Designing a nanobody against YhbY

The target is YhbY, an RNA-binding ribosome assembly protein from a Marinimicrobia bacterium. The site is formed mainly by helices and neighbouring loops, with hydrophobic side chains set among polar and charged ones.

The target sequence is MNLTSKQRKFLKSKAHHLKPKVLIGKNNISEGVISSIDDSLNTNELIKVRFHEGKVTEDRKKMLADSLKCQVVGCIGKILILFRQNQDKDKQKIKI

The starting nanobody is EVQLVESGGGLVQAGGSLRLSCVASGIDDETTINAWYRQPPGNERDWVATIVGSLKIYADSVKGRFTVSRDNAKNTLYLQMNSLEPEDTATYYCWDIAIAIWGQGTLVTVSS

The predicted pose of the binder on its target:
């Protein structure tokens, strides 16, 4: 499901004060990193992920979002904002 | 420097199987995340599967029918496609997140 512009702006605002939860190494994403991002999305729904070095290209953002089945809310420098709402409404922390 | 070459495509009847290969050169990093994408005629590219280490993740439309695997010694990525349906007709591309390049693709046509 794609985020609307209004939803994206709302999520960016909620993410403003968050600190990155996961650090991604240069040109390399390990199985452990993917699992850490998945766990963080399950727990928090909205997270920041920081790339250590290298460019955060559109194709890299797309592959990460596809693989984690999440949405890219935004990108500020080397920090990527990711969102995946819990499918169990009782566990949802963020209403959009 | 780095090139990705897909092969193994062809014409197959519905219910059949094909195995696609993607050979990468210039990469010697067994932790590289890899993915398969496909582009149906006249449509955008769709994600199919991702492999990173031992982790294999699939799009819902292919789960249970497709299997991704990697031979790091040969720098080769595989996609085993079983129980093929006409909707699987597409050009299949491999993708490497480390170098952010696309291969040339290999055409799979599934006839009913």
């Amino acid at each position: 499901m794609n985020l609307t512009s209004k939803q994206r702006k709302f999520l960016k605002s909620k993410a403003h004060h968050l600190k990155p939860k996961v650090l991604i190494g240069k040109n390399n994403i390990s199985e452990g990193v993917i699992s850490s991002i998945d766990d963080s999305l399950n727990t928090n729904e909205l997270i920041k992920v920081r790339f250590h070095e290298g460019k955060v290209t559109e194709d890299r953002k797309k592959m990460l979002a596809d693989s984690l089945k999440c949405q890219v809310v935004g990108c500020i420098g080397k920090i990527l904002i990711l969102f995946r709402q819990n499918q169990d409404k009782d566990k949802q922390k963020i209403k959009i | 420097e780095v090139q990705l070459v897909e092969s193994g495509g062809g014409l197959v009847q519905a219910g059949g199987s094909l195995r696609l290969s993607c050979v990468a050169s210039g990469i010697d990093d067994e932790t590289t995340i890899n993915a398969w994408y496909r582009q149906p005629p006249g449509n955008e590219r769709d994600w199919v599967a991702t492999i990173v280490g031992s982790l294999k993740i699939y799009a819902d439309s292919v789960k249970g029918r497709f299997t991704v695997s990697r031979d790091n010694a040969k720098n080769t990525l595989y996609l085993q496609m079983n129980s093929l349906e006409p909707e699987d007709t597409a050009t299949y591309y491999c993708w490497d997140i480390a170098i952010a390049i696309w291969g040339q693709g290999t055409l799979v046509t599934v006839s009913s």

Residues are numbered sequentially along each chain, not by an antibody scheme. Every structure, and every gain, loss or tie, is a computational estimate rather than a measurement. Each round swaps binder residues in the parent sequence, the best design so far, and is judged against it.

Tell me whether swapping Thr31 to Asn in CDR1 and Ile57 to Arg in CDR2 gains or loses affinity. Neither; predicted affinity is about unchanged. Position 31 gives up its hydrogen bond to the target's Asn28. Arg57 trades packing on the target's Ser67 for a bond to its backbone and a salt bridge with Asp38, but lies near the target's like-charged Arg84. These effects may cancel, and the parent sequence stays.

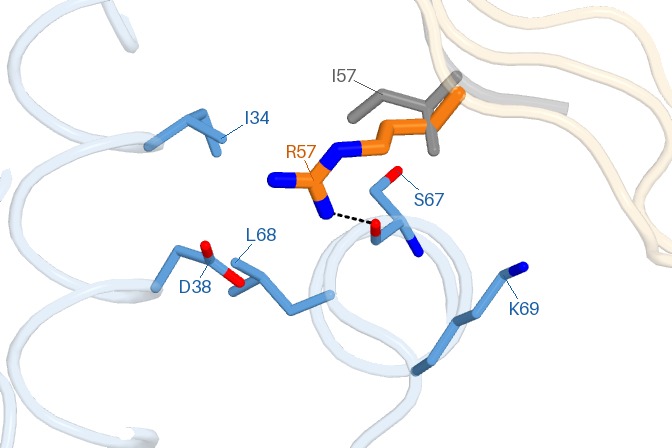
Ile57 to Arg near the target's Asp38 and Ser67, with the old side chain gray, the new one orange and target residues blue. Here and below, any dashes link polar atoms that lie close in one sampled model; the text counts only contacts that most of the models share.

Can Val52 to Tyr with Gly53 to Tyr, both in CDR2, be regarded as beneficial? No, the pair is predicted to be severely detrimental, and is dropped. Val52 rests against the target's Ser30 and Glu31, and Gly53 just grazes Glu31. The variant has no reliable pose, but two aromatic rings may be too bulky here.

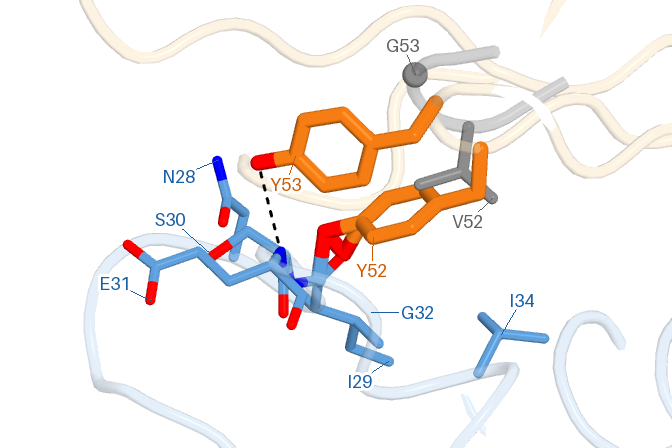
Val52 to Tyr and Gly53 to Tyr beside the target's Ile29, Ser30 and Glu31.

What does Thr31 to Gly with Ile57 to Glu do to binding? It greatly weakens predicted binding, and we discard it. No trustworthy pose emerges. Glycine cannot make threonine's side-chain hydrogen bonds and may loosen CDR1, while glutamate could be repelled by the target's Asp38, which paired with Arg57 earlier. Either could be responsible.

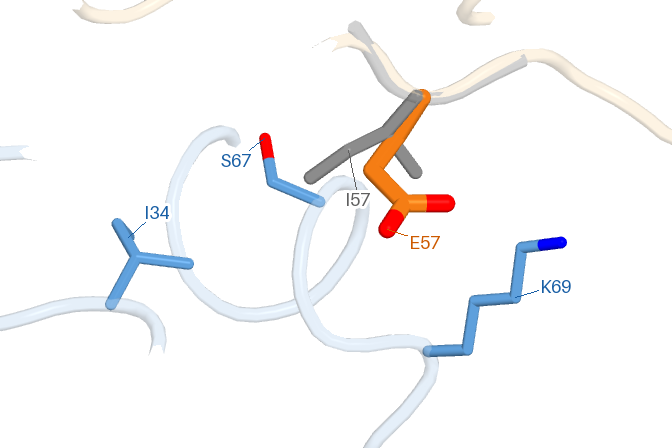
Ile57 to Glu, laid onto the parent's pose, near the target's Ile34, Ser67 and Lys69.

Is Ala98 to Val with Ala100 to Asp, in CDR3, harmful or helpful? Neither; it is roughly neutral in the prediction. Position 98 shifts its packing from the target's Asn27 to Asn28 and bonds to Arg60 through its backbone. Asp100 reaches the target where alanine had no steady contact, hydrogen bonding to Thr57 and leaning on Arg60. Repulsion from the target's nearby Asp59 may offset this. The parent stands.

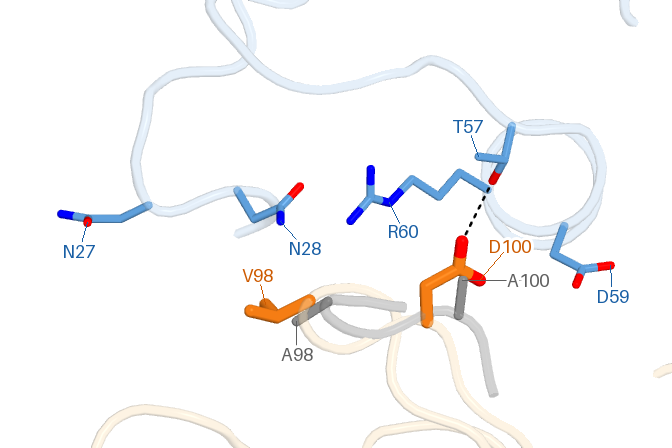
Ala98 to Val and Ala100 to Asp near the target's Asn28, Thr57, Asp59 and Arg60.

Tell me whether Gly53 to Asp with Ile97 to Trp gains or loses affinity. It gains predicted affinity, and becomes the parent sequence. In CDR3, Ile97 packed on the target's Ile29 and Arg60. Tryptophan also reaches the target's Asn28, Phe51, Met63 and Leu64, and adds a backbone bond to Arg60. Asp53 bonds to the backbone of the target's Glu31 despite their like charges, although the binder's Ser54 loses its own backbone bond there. Filling a hydrophobic pocket is the likelier benefit, but the swaps are not separated.

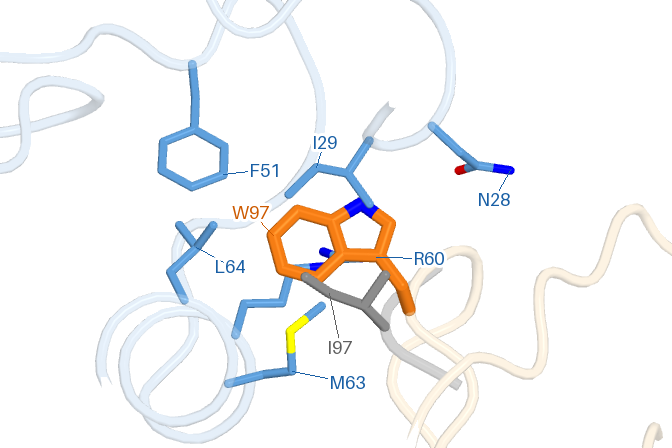
Ile97 to Trp among the target's Ile29, Phe51, Arg60, Met63 and Leu64.

Can Asp53 to Ile with Ser54 to Thr be regarded as beneficial? No, it is computed to be inconsequential, and is not kept. Ile53 still packs on the target's Glu31, shedding both the hydrogen bond and the charge repulsion. Thr54 retains a hydroxyl and bonds to Glu31 through side chain and backbone. Aspartate therefore seems dispensable at 53.

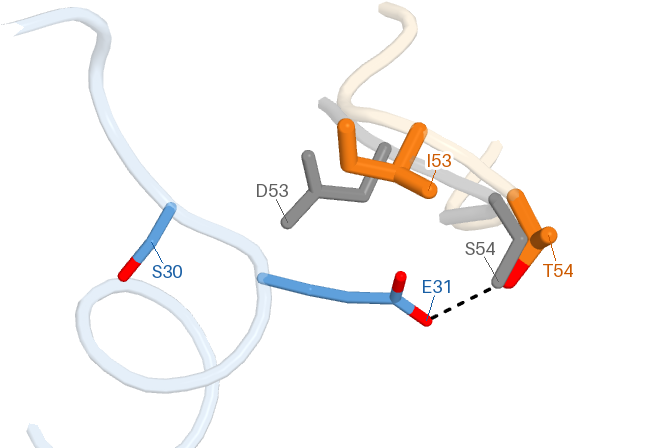
Asp53 to Ile and Ser54 to Thr beside the target's Ser30 and Glu31.

What does Thr32 to Arg in CDR1 with Ala100 to Asp do to binding? It strengthens modelled binding, and both swaps carry forward. Asp100 again bonds to the target's Thr57, close to Asp59. Yet Arg32 gives up threonine's bond to the target's Asn28, and the binder's Tyr58 loses its backbone bond to the target's Lys69. Since Asp100 appeared earlier in a neutral pair, the gain may depend on its partner or the new parent.

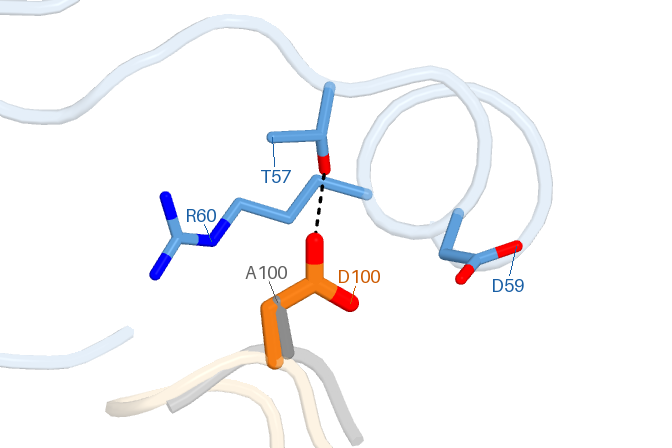
Ala100 to Asp near the target's Thr57, Asp59 and Arg60.

Is Leu55 to Trp in CDR2 with Ala98 to Ser harmful or helpful? Neither; the prediction is roughly neutral, so the parent stays. Trp55 keeps leucine's packing on the target's Glu31 and Ile34 and extends to Ser67. Ser98 adds hydrogen bonds to the target's Asn27 backbone and Asn28. Exposed polar contacts may merely replace bonds to water.

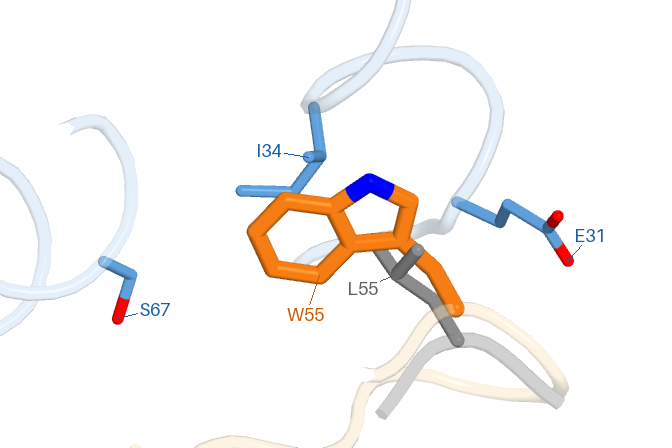
Leu55 to Trp against the target's Glu31, Ile34 and Ser67.

Tell me whether Glu30 to Lys in CDR1 with Ile99 to Arg in CDR3 gains or loses affinity. It gains computed affinity, and is our new parent sequence. Lys30 makes a backbone hydrogen bond to the target's Asn28, which glutamate only brushed. Arg99, like isoleucine, hardly meets the target's Arg60. The contacts explain little; loop shape or the more positive overall charge might contribute.

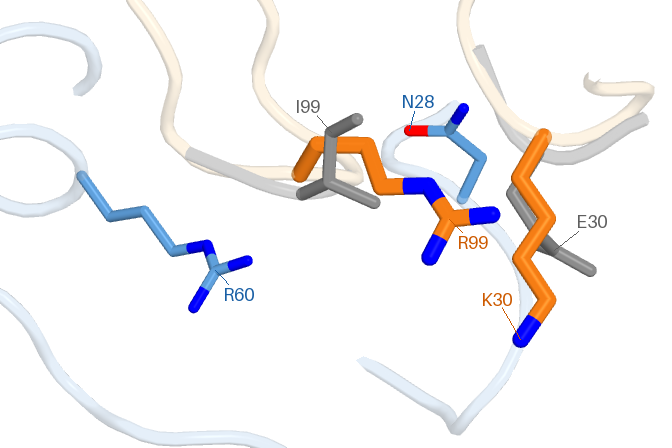
Glu30 to Lys and Ile99 to Arg near the target's Asn28 and Arg60.

Can Leu55 to Lys with Ala98 to Gln be regarded as beneficial? No, it is predicted to make little difference, and we leave it. Lys55 packs on the target's Glu31 and Ile34 as leucine does, presumably through its hydrocarbon stem. Gln98 adds packing and a bond to the target's Asn28, while the backbone bond to Arg60 persists. Both positions look permissive.

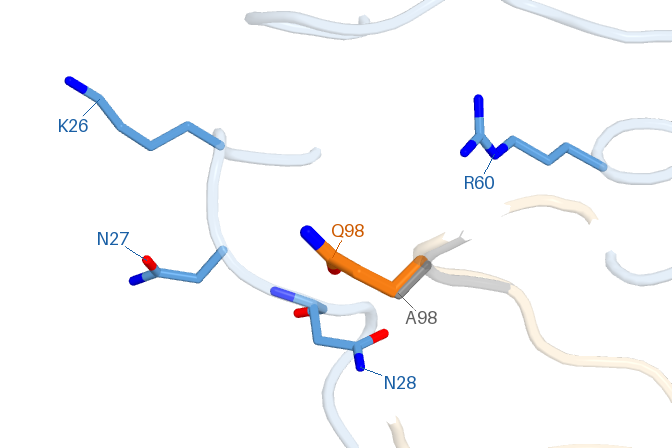
Ala98 to Gln near the target's Asn27, Asn28 and Arg60.

What does Thr50 to Asn in CDR2 with Trp97 to Ser do to binding? It sharply weakens predicted binding, and is dropped. In the parent, Thr50 packs and hydrogen bonds against the target's Ser67, and Trp97 fills the pocket, now touching the target's Ile24 too. The variant finds no dependable pose. Serine would leave that pocket largely empty, though Asn50 may share the blame.

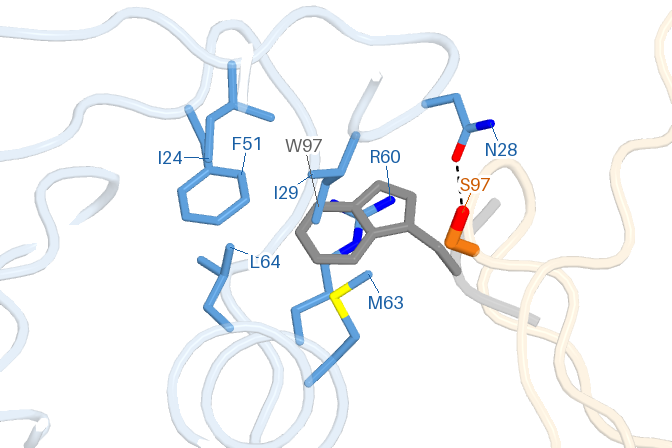
Trp97 to Ser amid the target's Ile24, Ile29, Phe51, Met63 and Leu64.

Is Thr50 to Val with Asp100 to Glu harmful or helpful? Harmful, by the prediction, so the parent stands. Valine packs on the target's Met63 and Ser67 but lacks the hydroxyl that bonded to Ser67. The framework's Tyr37 also loses its bond to the target's Asp66, and Trp47 its packing on Lys69. Glu100 keeps the bond to the target's Thr57 and adds a salt bridge with Arg60, so suspicion leans toward valine.

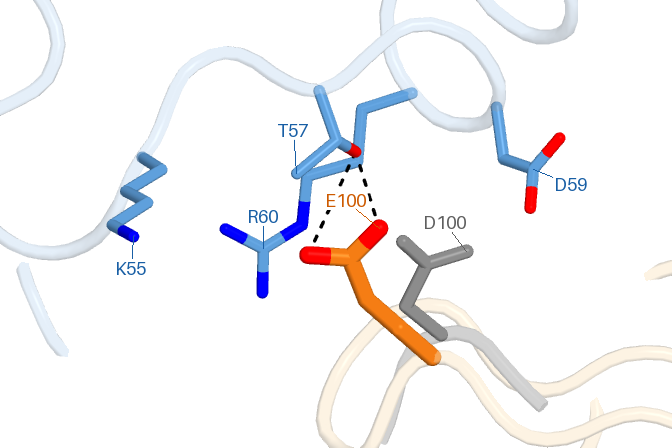
Asp100 to Glu near the target's Thr57, Asp59 and Arg60.

Tell me whether Tyr58 to Ile in CDR2 with Asp100 to Lys gains or loses affinity. It loses a great deal of predicted affinity, and is set aside with no reliable pose. Lysine cannot accept a hydrogen bond from the target's Thr57 as aspartate can, and brings positive charge toward Arg60. The binder's Tyr58 bonds to the target's Lys69 through its backbone, which branched isoleucine might disturb. Both explanations are conjecture.

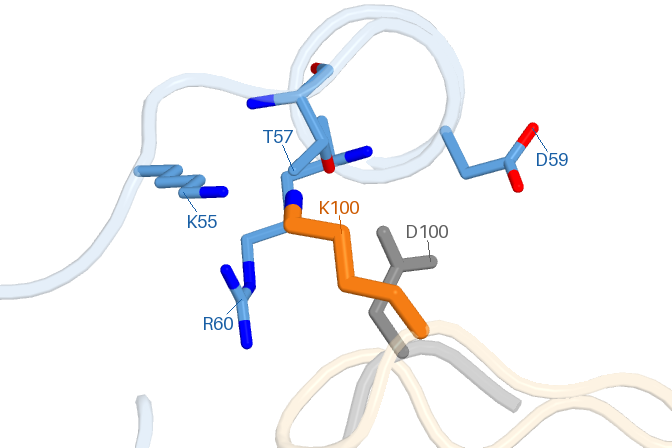
Asp100 to Lys, laid onto the parent's pose, near the target's Lys55, Thr57, Asp59 and Arg60.

Can Asn34 to Asp in CDR1 with Ile57 to Val be regarded as beneficial? No, it is inconsequential in the model, and is not adopted. Position 34 goes from grazing the target's Ile29 and Met63 to no steady contact, and the shorter Val57 only skims the target's Ser67 and Lys69. These contacts may matter little, or small gains by the binder's Val52 and Trp97 may compensate.

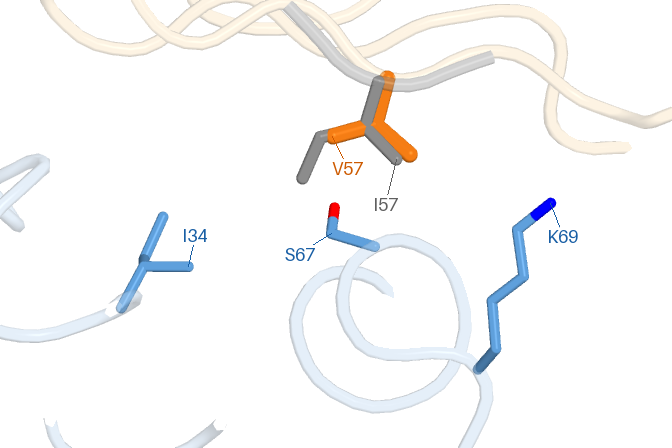
Ile57 to Val near the target's Ile34, Ser67 and Lys69.

What does Lys30 to Leu with Trp95 to Arg in CDR3 do to binding? It weakens computed binding drastically, and we discard it. No confident placement remains. Trp95 lies across the target's Asp59, Arg60 and Met63, where arginine would replace a broad ring with a charge beside another arginine. That seems the likelier cause, since Lys30 bonds to the target's Asn28 only through its backbone.

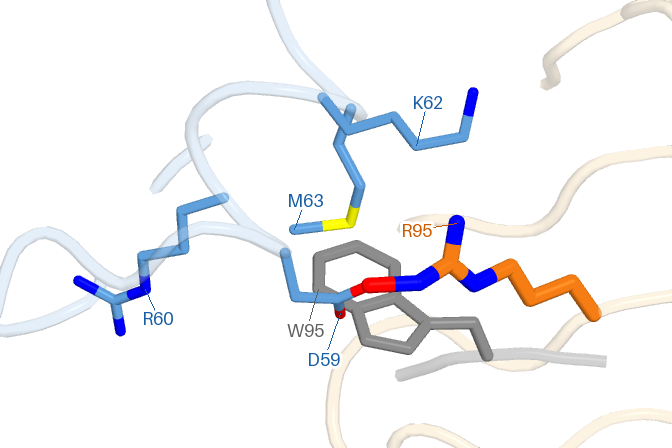
Trp95 to Arg near the target's Asp59, Arg60, Lys62 and Met63.

Is Arg32 to Asn with Trp97 to Ile harmful or helpful? Very harmful, the prediction says, and the parent stays. Asn32 gains a bond to the backbone of the target's Ile29, but of tryptophan's pocket contacts Ile97 keeps only the target's Met63. The binder's Lys30 also loses its bond to the target's Asn28. Hydrophobic character without bulk appears insufficient at 97.

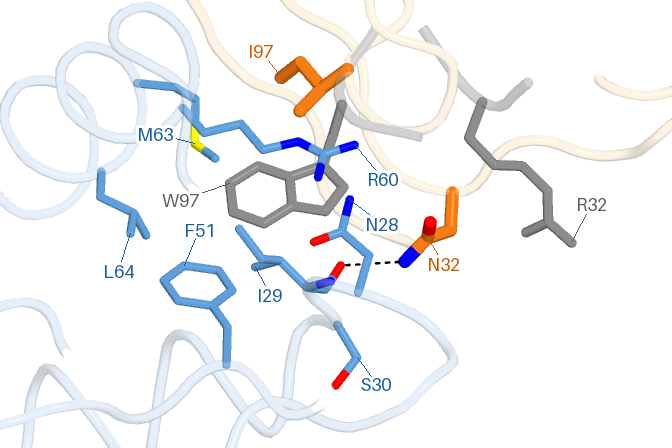
Trp97 to Ile and Arg32 to Asn near the target's Asn28, Ile29, Phe51 and Met63.

Tell me whether Leu55 to Met with Trp97 to Thr gains or loses affinity. It loses heavily in predicted affinity, and is dropped. Met55 preserves the packing on the target's Glu31 and Ile34, whereas Thr97 reaches only the target's Met63. Given how readily position 55 has accepted other residues, the vacated pocket is the probable cause.

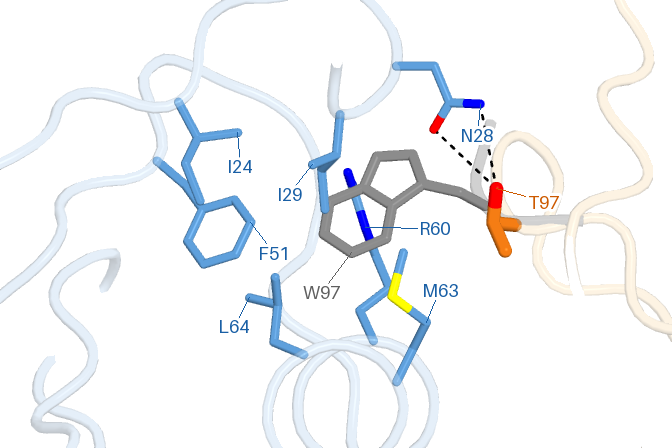
Trp97 to Thr amid the target's Ile29, Phe51, Arg60, Met63 and Leu64.

Can Thr50 to Asn with Ser54 to Asn be regarded as beneficial? No, it is predicted to be strongly detrimental, and is not kept. Asn50 still bonds to the target's Ser67, but its packing moves to Met63, and the binder's Trp47 loses contact with the target's Ser67 and Lys69. Asn54 forfeits serine's bonds to the target's Glu31. Small hydroxyl side chains may fit both places better.

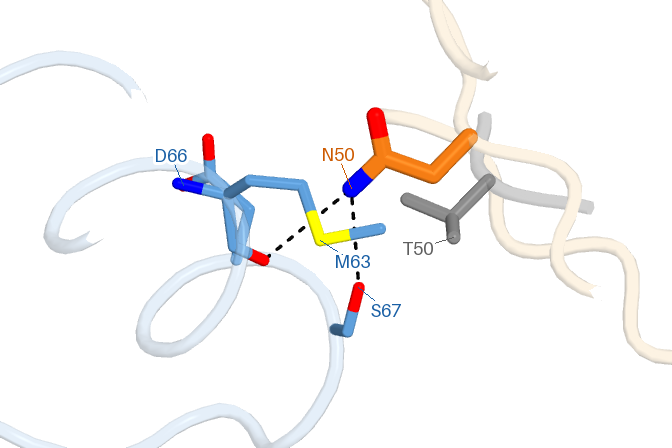
Thr50 to Asn near the target's Met63, Asp66 and Ser67.

The best design overall carries Glu30 to Lys, Thr32 to Arg, Gly53 to Asp, Ile97 to Trp, Ile99 to Arg and Ala100 to Asp. It is predicted to bind far better than the start, with a confidently modelled interface.

Its sequence is EVQLVESGGGLVQAGGSLRLSCVASGIDDKTRINAWYRQPPGNERDWVATIVDSLKIYADSVKGRFTVSRDNAKNTLYLQMNSLEPEDTATYYCWDWARDIWGQGTLVTVSS

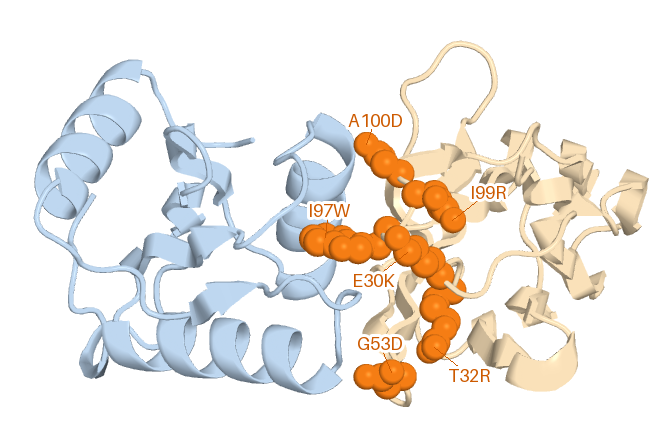
The whole final complex, with the target pale blue, the binder pale orange and side chains that differ from the start as orange spheres.

So what does this target want? The predictions most clearly favor a large aromatic residue at binder position 97, filling the pocket of the target's Ile24, Ile29, Phe51, Met63 and Leu64, with the binder's Trp95 alongside. They favor threonine at 50 against the target's Ser67, serine or threonine at 54 against its Glu31, and aspartate at 100 facing its Thr57. The binder's framework contributes too, with Tyr37 and Trp47 meeting the target's Asp66 and Asp60 pairing with its Lys69.

Binder positions 55 and 98 tolerate variety, and the basic residues at 30, 32 and 99 accompany predicted gains that contacts leave largely unexplained. The predictions disfavor shrinking 97, replacing Thr50 and placing tyrosines at both 52 and 53, and they cast doubt on positive charge at 95 or 100 and negative charge at 57. Because every round pairs its swaps, each preference for a single position remains an inference.